# Mutating a nanobody against a Bacteroidia response regulator

An exposed methionine sits among leucines and an isoleucine on a helix of the target, a response regulator from Bacteroidia. A lysine and a nearby loop border this greasy patch.

Target sequence: MADENNTLLYVDDESINLMLFDKLFSKNYNVITAESGFKALDLMQKHPEIKLIFSDMKMPEMNGIEFIKKAQQQYSDKCYYIISGYEINDEIDEALTKGLISDYFKKPFNMVELNNAIQKNLEQ

Starting nanobody: QVQLQESGGGLVQAGGSLRLSCAASGRGDEEVPMGWFRQAPGKEREFVAAIERSDGDAKYVDSVKGRFTISRDNSKNTVYLEMNSLKPEDTAVYYCGAFWLEISEDGVVVLEEYWGQGTQVTVSS

Backbone model:
Amino acid sequence: MADENNTLLYVDDESINLMLFDKLFSKNYNVITAESGFKALDLMQKHPEIKLIFSDMKMPEMNGIEFIKKAQQQYSDKCYYIISGYEINDEIDEALTKGLISDYFKKPFNMVELNNAIQKNLEQ
Amino acid sequence: QVQLQESGGGLVQAGGSLRLSCAASGRGDEEVPMGWFRQAPGKEREFVAAIERSDGDAKYVDSVKGRFTISRDNSKNTVYLEMNSLKPEDTAVYYCGAFWLEISEDGVVVLEEYWGQGTQVTVSS
């Protein structure tokens, strides 16, 4: 019935990145992937069990912050993160300050740090 | 050393079929994502299809869904791309890619990308 593992959503327009994230995290989490912010929003409607959302920053048509702003309007009770290959910028820093996102991770990310952040936010 | 060898390209008329093969050698027997990318003249390399395991779901770019099928043999060392109903816009050099993850002692995840030399597919109208 209900899965005891927490469910993660990973959003990235590159299919290889989706497969790699799934490979890394599926041993400990239920992983759902989406190739765009638009498809991610559809999946969030279908999967209310999603608790944590990770998004790449640079995506065509709707970047990660834009996606999270839209998702927060309907799903403010979930945890949101940005994963990016670029340095933190003013947009990401503002999102952190306003609480729009819980954290930011630079690629290549650290598994220990990322797992610690996930566990910290799941202890509620 | 990882080596990827593509074969199966060629010249075909629109509506025709080709089967591409990519054999991987030189690094363990771990199943890793493998896929096909293509690059037409004057354009950037684009994703076509990928598969991780022989019994796993494949992913495709929208423009090839229903026409192309990626598969992987039981040995996990060779991937295939069956290309049907080929169109002139499918003309490109097709590259095989394989993608390994390494986790450093510090926990940093590093992606290692390996690419074949490419095989030309030309679809005449």

Every structure here is a computational prediction, and every outcome is calculated from the modelled interface rather than measured. Numbering is sequential along each chain, with no antibody scheme, and all mutations are in the binder.

At the start, the binder's framework and its CDR1, CDR2 and CDR3 loops cover the target helix from Ser15 to Leu24. CDR3 also pairs backbone to backbone with the target loop at Phe109 and Met111.

## 1. Positions 33, 101, 107 and 111

Proline 33 to serine, leucine 101 to isoleucine, glycine 107 to leucine and leucine 111 to arginine together rank far worse than the start, which is retained. The mutant has no reliable pose. Polar replacements for binder Pro33 and Leu111 plausibly suit target Leu20 poorly, but no single mutation can be blamed.

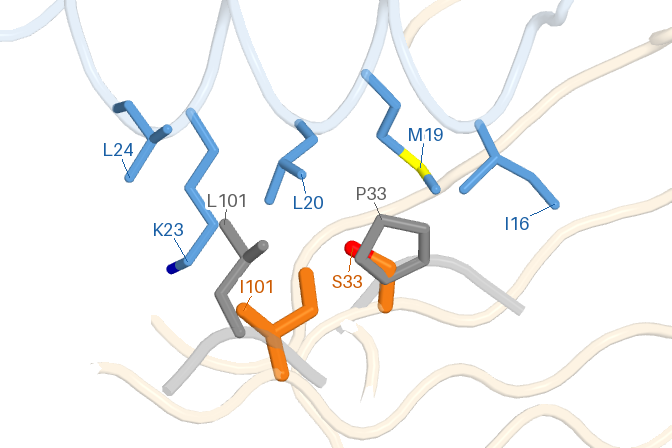
Leucine 101 to isoleucine and proline 33 to serine near target Met19, Leu20 and Leu24, with old side chains gray, new ones orange and target residues blue. Dashes in these pictures mark polar contacts in a single prediction; the discussion ignores those that don't recur across predictions.

## 2. Position 32

Valine 32 to alanine raises computed binding and gives the best design so far. In CDR1, Val32 has no consistent contact, while Ala32 grazes target Lys23. Binder Leu101 gains target Phe21, binder Leu111 leaves target Leu20, and binder Glu52 no longer sits near the like-charged target Asp22. The benefit may therefore be indirect.

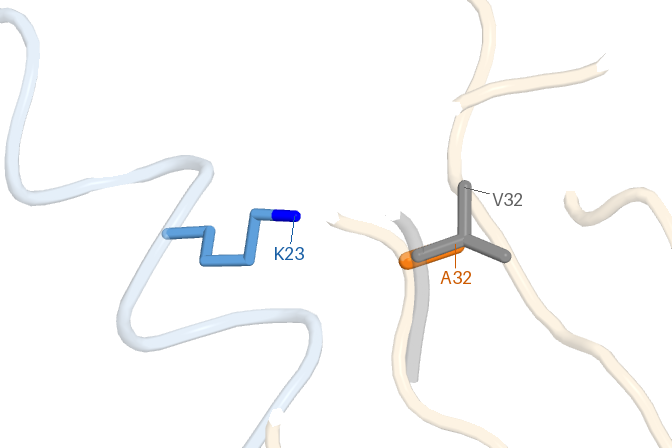
Valine 32 to alanine beside target Lys23.

## 3. Position 50

Alanine 50 to leucine ranks about the same and is not kept. Either CDR2 side chain rests on target Met19, but the pose shifts. Binder Lys59 gains a salt bridge to target Asp22 while binder Pro33 loses target Met19 and Leu20, so gains and losses may cancel.

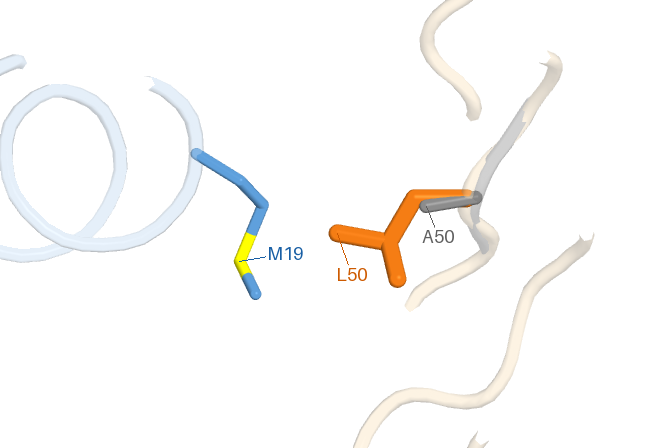
Alanine 50 to leucine at target Met19, with the old binder superposed on the new pose.

## 4. Position 106

Aspartate 106 to glycine is predicted to weaken binding and is dropped. This CDR3 position keeps its backbone hydrogen bond to target Asn110, while binder Leu101 loses target Phe21 and binder Leu111 regains target Leu20. Glycine may make the loop too flexible.

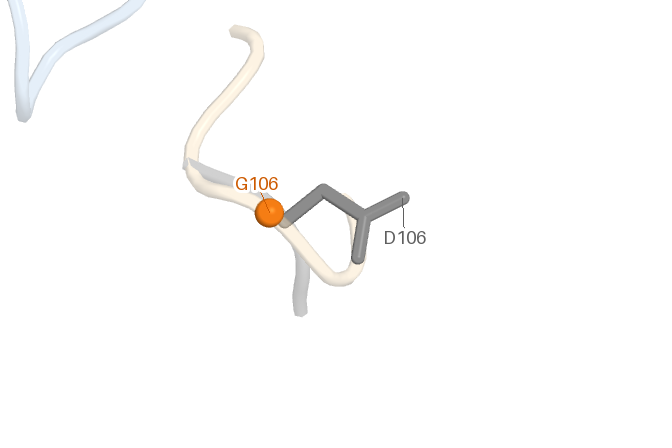
Aspartate 106 to glycine, with no target residue near enough to draw.

## 5. Positions 32, 33, 99 and 106

Computed binding falls steeply with alanine 32 to tyrosine, proline 33 to threonine, phenylalanine 99 to leucine and aspartate 106 to glutamate, and none is kept. Binder Pro33 and Phe99 previously cover the target helix at Ile16, Met19 and Leu20. Without a dependable new pose, the cause stays unresolved.

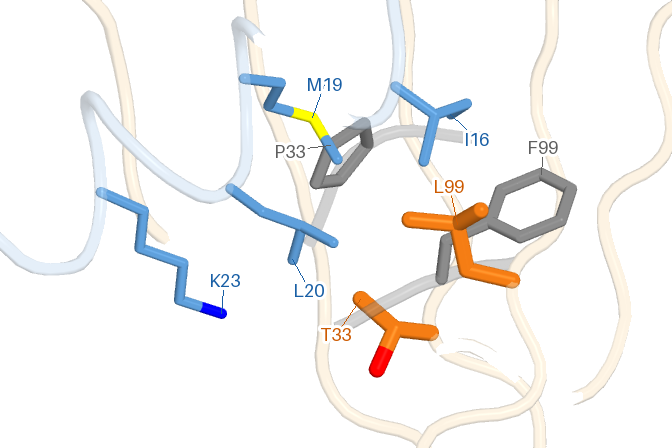
Phenylalanine 99 to leucine and proline 33 to threonine near target Ile16, Met19 and Leu20.

## 6. Positions 51, 99, 103 and 107

The mutant combining isoleucine 51 to valine, phenylalanine 99 to serine, isoleucine 103 to valine and glycine 107 to glutamate ranks far worse and is discarded. Its placement is uncertain. Shrinking binder Phe99 and Ile103 could strip hydrophobic cover from target Ile16, Leu20 and Leu24, though the effects cannot be separated.

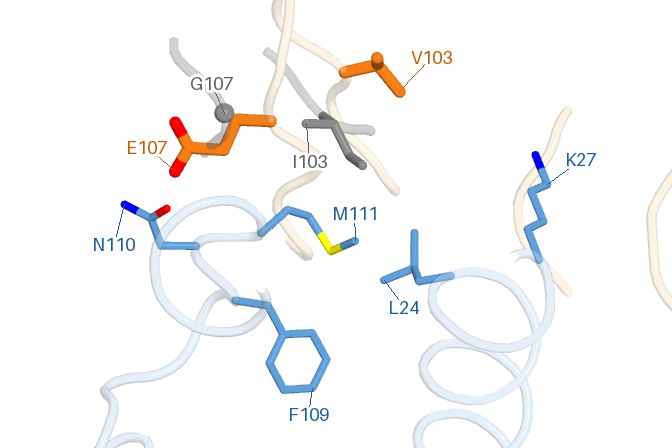
Glycine 107 to glutamate and isoleucine 103 to valine near target Leu24, Asn110 and Met111.

## 7. Positions 50, 51, 100 and 107

Alanine 50 to serine, isoleucine 51 to leucine, tryptophan 100 to alanine and glycine 107 to phenylalanine are predicted to weaken binding greatly, and all are dropped. Beforehand, binder Ala50 meets target Met19 and binder Gly107 bonds to the backbone of target Met111, while the other two only skim the helix. No trustworthy pose emerges to explain the loss.

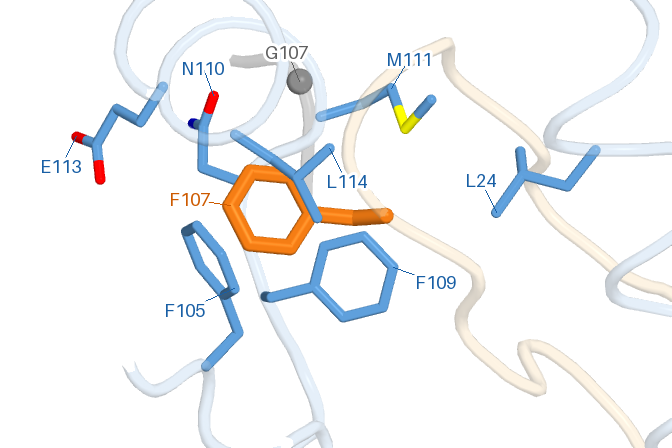
Glycine 107 to phenylalanine, overlaid on the earlier pose, near target Phe109, Asn110 and Met111.

## 8. Position 107

Glycine 107 to leucine alone sends computed binding far down, so glycine stays. The backbone hydrogen bond to target Met111 survives, and the new side chain reaches target Val112. Binder Leu101 loses target Phe21 as binder Leu111 regains target Leu20. Leucine may fit the shape of this CDR3 segment poorly, despite its added contact.

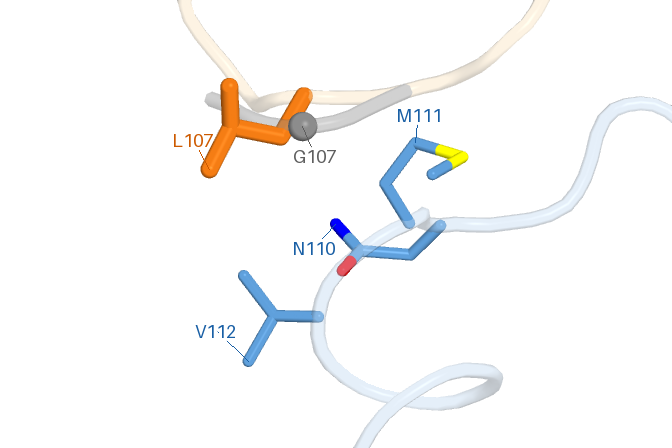
Glycine 107 to leucine beside target Asn110, Met111 and Val112.

## 9. Position 101

Leucine 101 to methionine leaves computed binding essentially unchanged and is not adopted. This CDR3 residue still lies against target Leu20 and Leu24 but gives up Phe21. Another flexible hydrophobic side chain apparently serves, and the Phe21 contact looks dispensable.

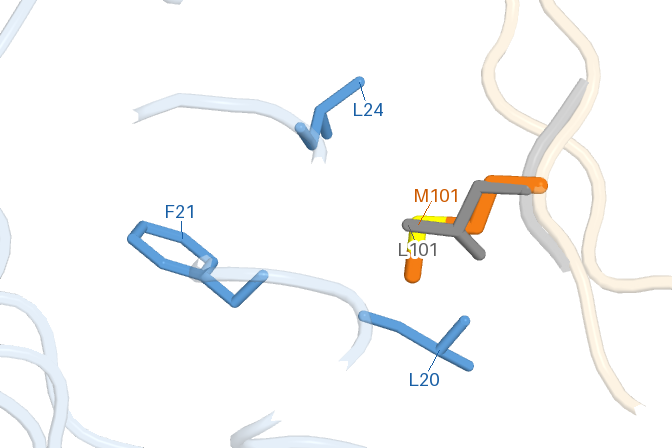
Leucine 101 to methionine near target Leu20, Phe21 and Leu24.

## 10. Position 109

With valine 109 to tyrosine, the mutant ranks far worse, and valine remains. The tyrosine keeps the contacts with target Leu24 and Met111 and the backbone bond to target Phe109, but no longer packs against that residue. Binder Asp106 also loses its bond to target Asn110. The ring is probably too large for this spot between helix and loop.

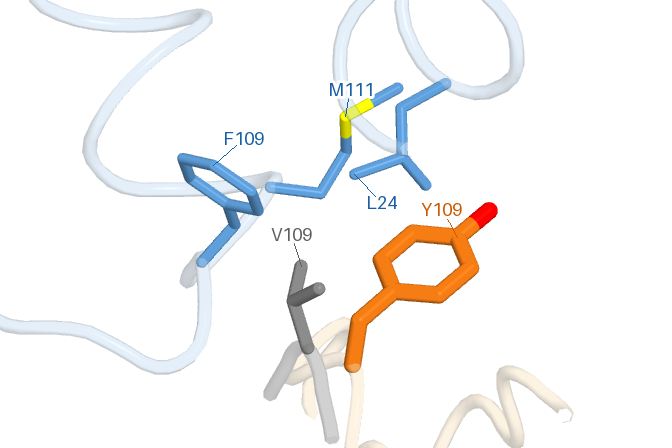
Valine 109 to tyrosine among target Leu24, Phe109 and Met111.

## 11. Position 99

Phenylalanine 99 to histidine sharply lowers computed binding and is rejected. In CDR3, Phe99 spans target Ile16 and Leu20, whereas histidine reaches only Ile16. Binder Ala50 also loses target Met19. A smaller, more polar ring seems a poor cover for these aliphatic side chains.

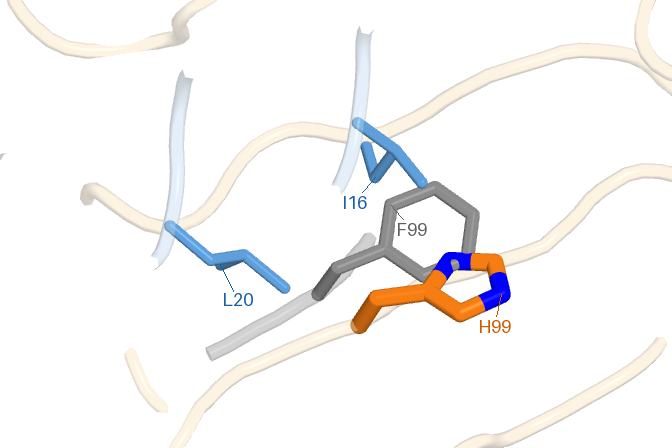
Phenylalanine 99 to histidine by target Ile16 and Leu20.

## 12. Position 103

Isoleucine 103 to tryptophan ranks worse and is set aside. The side chain trades target Leu24 for Met111. Binder Glu31 gains a salt bridge to target Lys23, but CDR3 loses its hydrogen bond to target Asn110 and its packing against target Phe109. The bulky ring may unseat the loop.

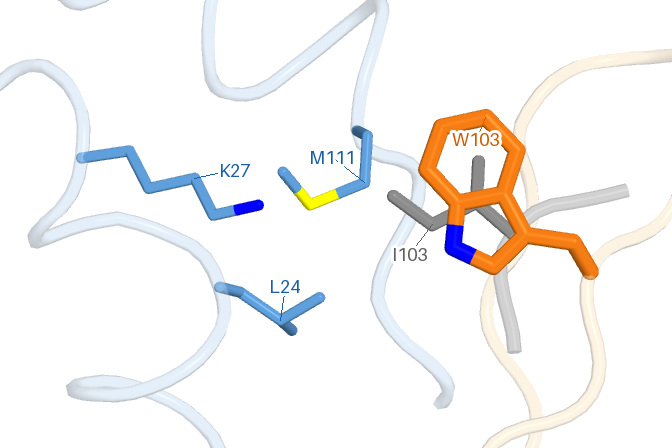
Isoleucine 103 to tryptophan near target Leu24, Lys27 and Met111.

## 13. Position 33

Proline 33 to valine is predicted to strengthen binding, and it joins Ala32 in the best design so far. Both CDR1 residues sit against target Met19 and Leu20, so the contacts do not explain the gain. Valine may fit more closely or relax the backbone.

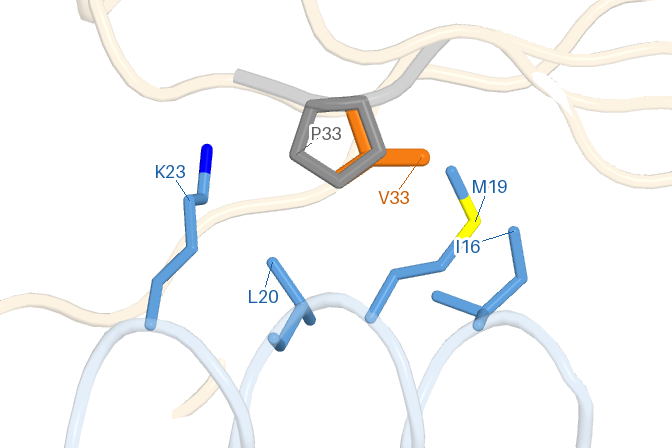
Proline 33 to valine near target Ile16, Met19, Leu20 and Lys23.

## 14. Positions 31, 51, 99 and 101

Glutamate 31 to aspartate, isoleucine 51 to tyrosine, phenylalanine 99 to glutamate and leucine 101 to proline drive computed binding far down and are discarded. The mutant cannot be placed with confidence. A charge facing target Ile16 and a proline replacing the leucine over target Leu20 and Leu24 are plausible causes, though neither is tested alone.

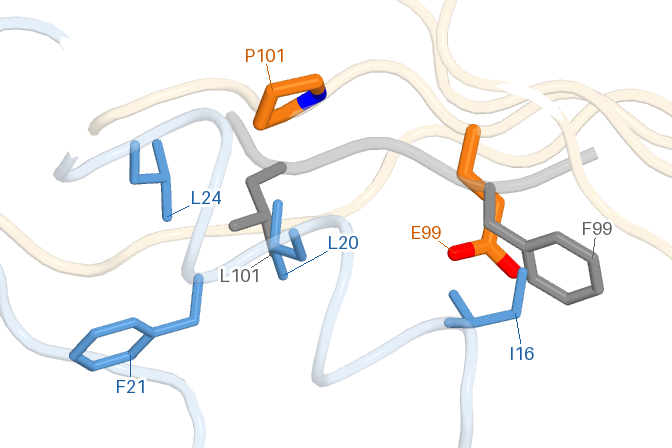
Leucine 101 to proline and phenylalanine 99 to glutamate near target Ile16, Leu20 and Leu24.

## 15. Positions 28, 52, 57 and 99

Glycine 28 to leucine, glutamate 52 to aspartate, aspartate 57 to glycine and phenylalanine 99 to tryptophan together rank better, and all enter the best design so far. In CDR2, Glu52 lies against target Met19 and Lys23, while the shorter Asp52 leaves Met19 and forms a salt bridge with Lys23. Binder Phe99 by now covers only target Ile16, and Trp99 extends to Leu20 as well. Framework Phe47 also gains target Ile16.

Binder position 28 makes no lasting contact, and position 57 still just brushes target Met19. The salt bridge and broader ring are the likeliest contributors, but neither is isolated.

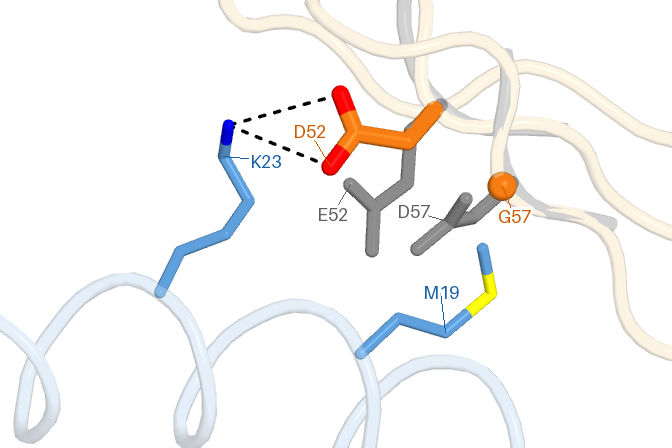
Glutamate 52 to aspartate and aspartate 57 to glycine beside target Met19 and Lys23.

## 16. Positions 30, 31, 53 and 108

Glutamate 30 to asparagine, glutamate 31 to valine, arginine 53 to tryptophan and valine 108 to threonine bring computed binding down and are not kept. Binder Thr108 stays on target Pro108 and adds a hydrogen bond to Asn110, while binder positions 30 and 53 remain without stable contacts. However, the salt bridge from binder Glu31 to target Lys23 disappears, and binder Val33 and Leu101 leave target Leu20. These losses may outweigh the gains.

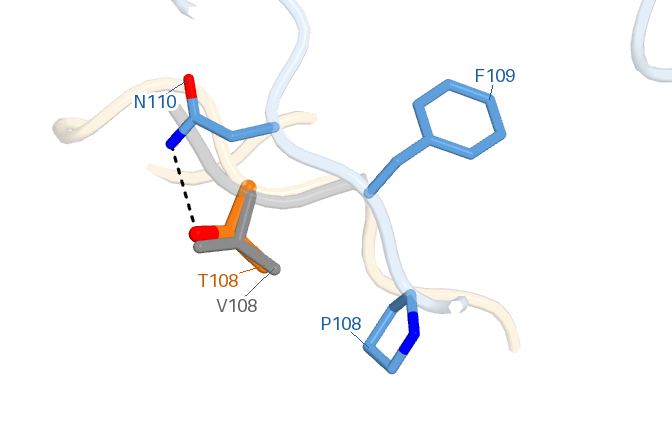
Valine 108 to threonine alongside target Pro108, Phe109 and Asn110.

## 17. Position 107

Glycine 107 to asparagine ranks about level with the best design so far, which keeps glycine. Like leucine, asparagine preserves the backbone bond to target Met111 and touches Val112, so those contacts cannot explain the different outcomes. Asparagine more readily adopts the backbone angles favored by glycine, which may be why it is tolerated.

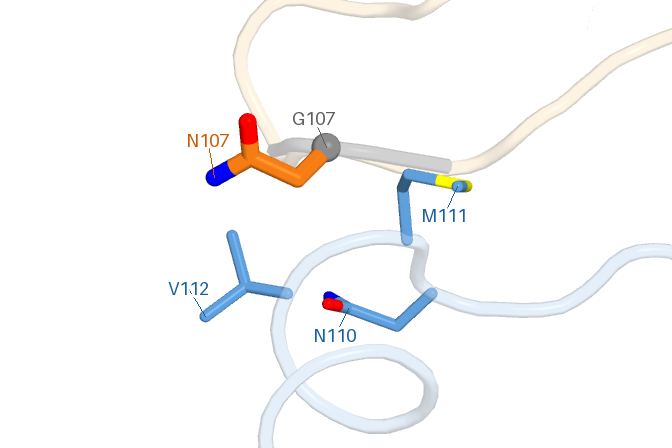
Glycine 107 to asparagine beside target Asn110, Met111 and Val112.

## The final design and what the target favors

The best design overall is mutant 15, carrying Leu28, Ala32, Val33, Asp52, Gly57 and Trp99. It ranks far better than the start, and its interface is predicted with confidence.

Final nanobody: QVQLQESGGGLVQAGGSLRLSCAASGRLDEEAVMGWFRQAPGKEREFVAAIDRSDGGAKYVDSVKGRFTISRDNSKNTVYLEMNSLKPEDTAVYYCGAWWLEISEDGVVVLEEYWGQGTQVTVSS

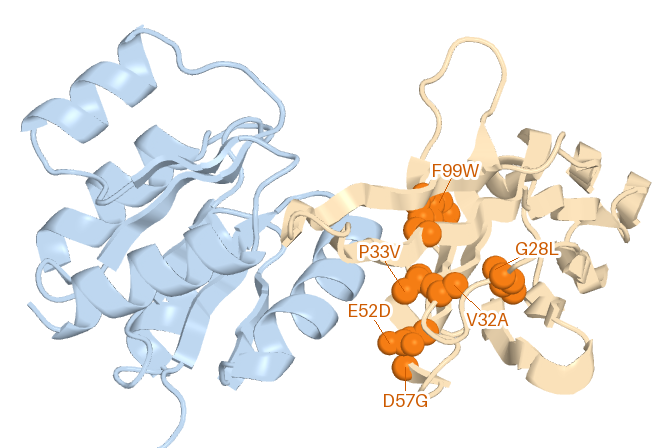
The final complex, with the target pale blue, the binder pale orange and side chains that differ from the start as orange spheres.

The predictions favor hydrophobic cover along the target helix. That means binder Val33 on target Met19 and Leu20, a large, mostly nonpolar ring at binder position 99 over target Ile16 and Leu20, and leucine or methionine at binder position 101 over target Leu20 and Leu24. Framework Phe37 and Phe47 add to the cover of target Ile16. At the patch's edge, acidic residues at binder positions 31 and 52 pair with target Lys23, and a small alanine is preferred to valine at 32.

Along the target loop, the predictions favor preserving the backbone hydrogen bonds of binder positions 106, 107 and 109, with aspartate at 106, glycine or asparagine at 107 and a compact valine at 109. They argue against histidine at 99, bulky aromatics at 103 or 109, glycine at 106 and leucine at 107.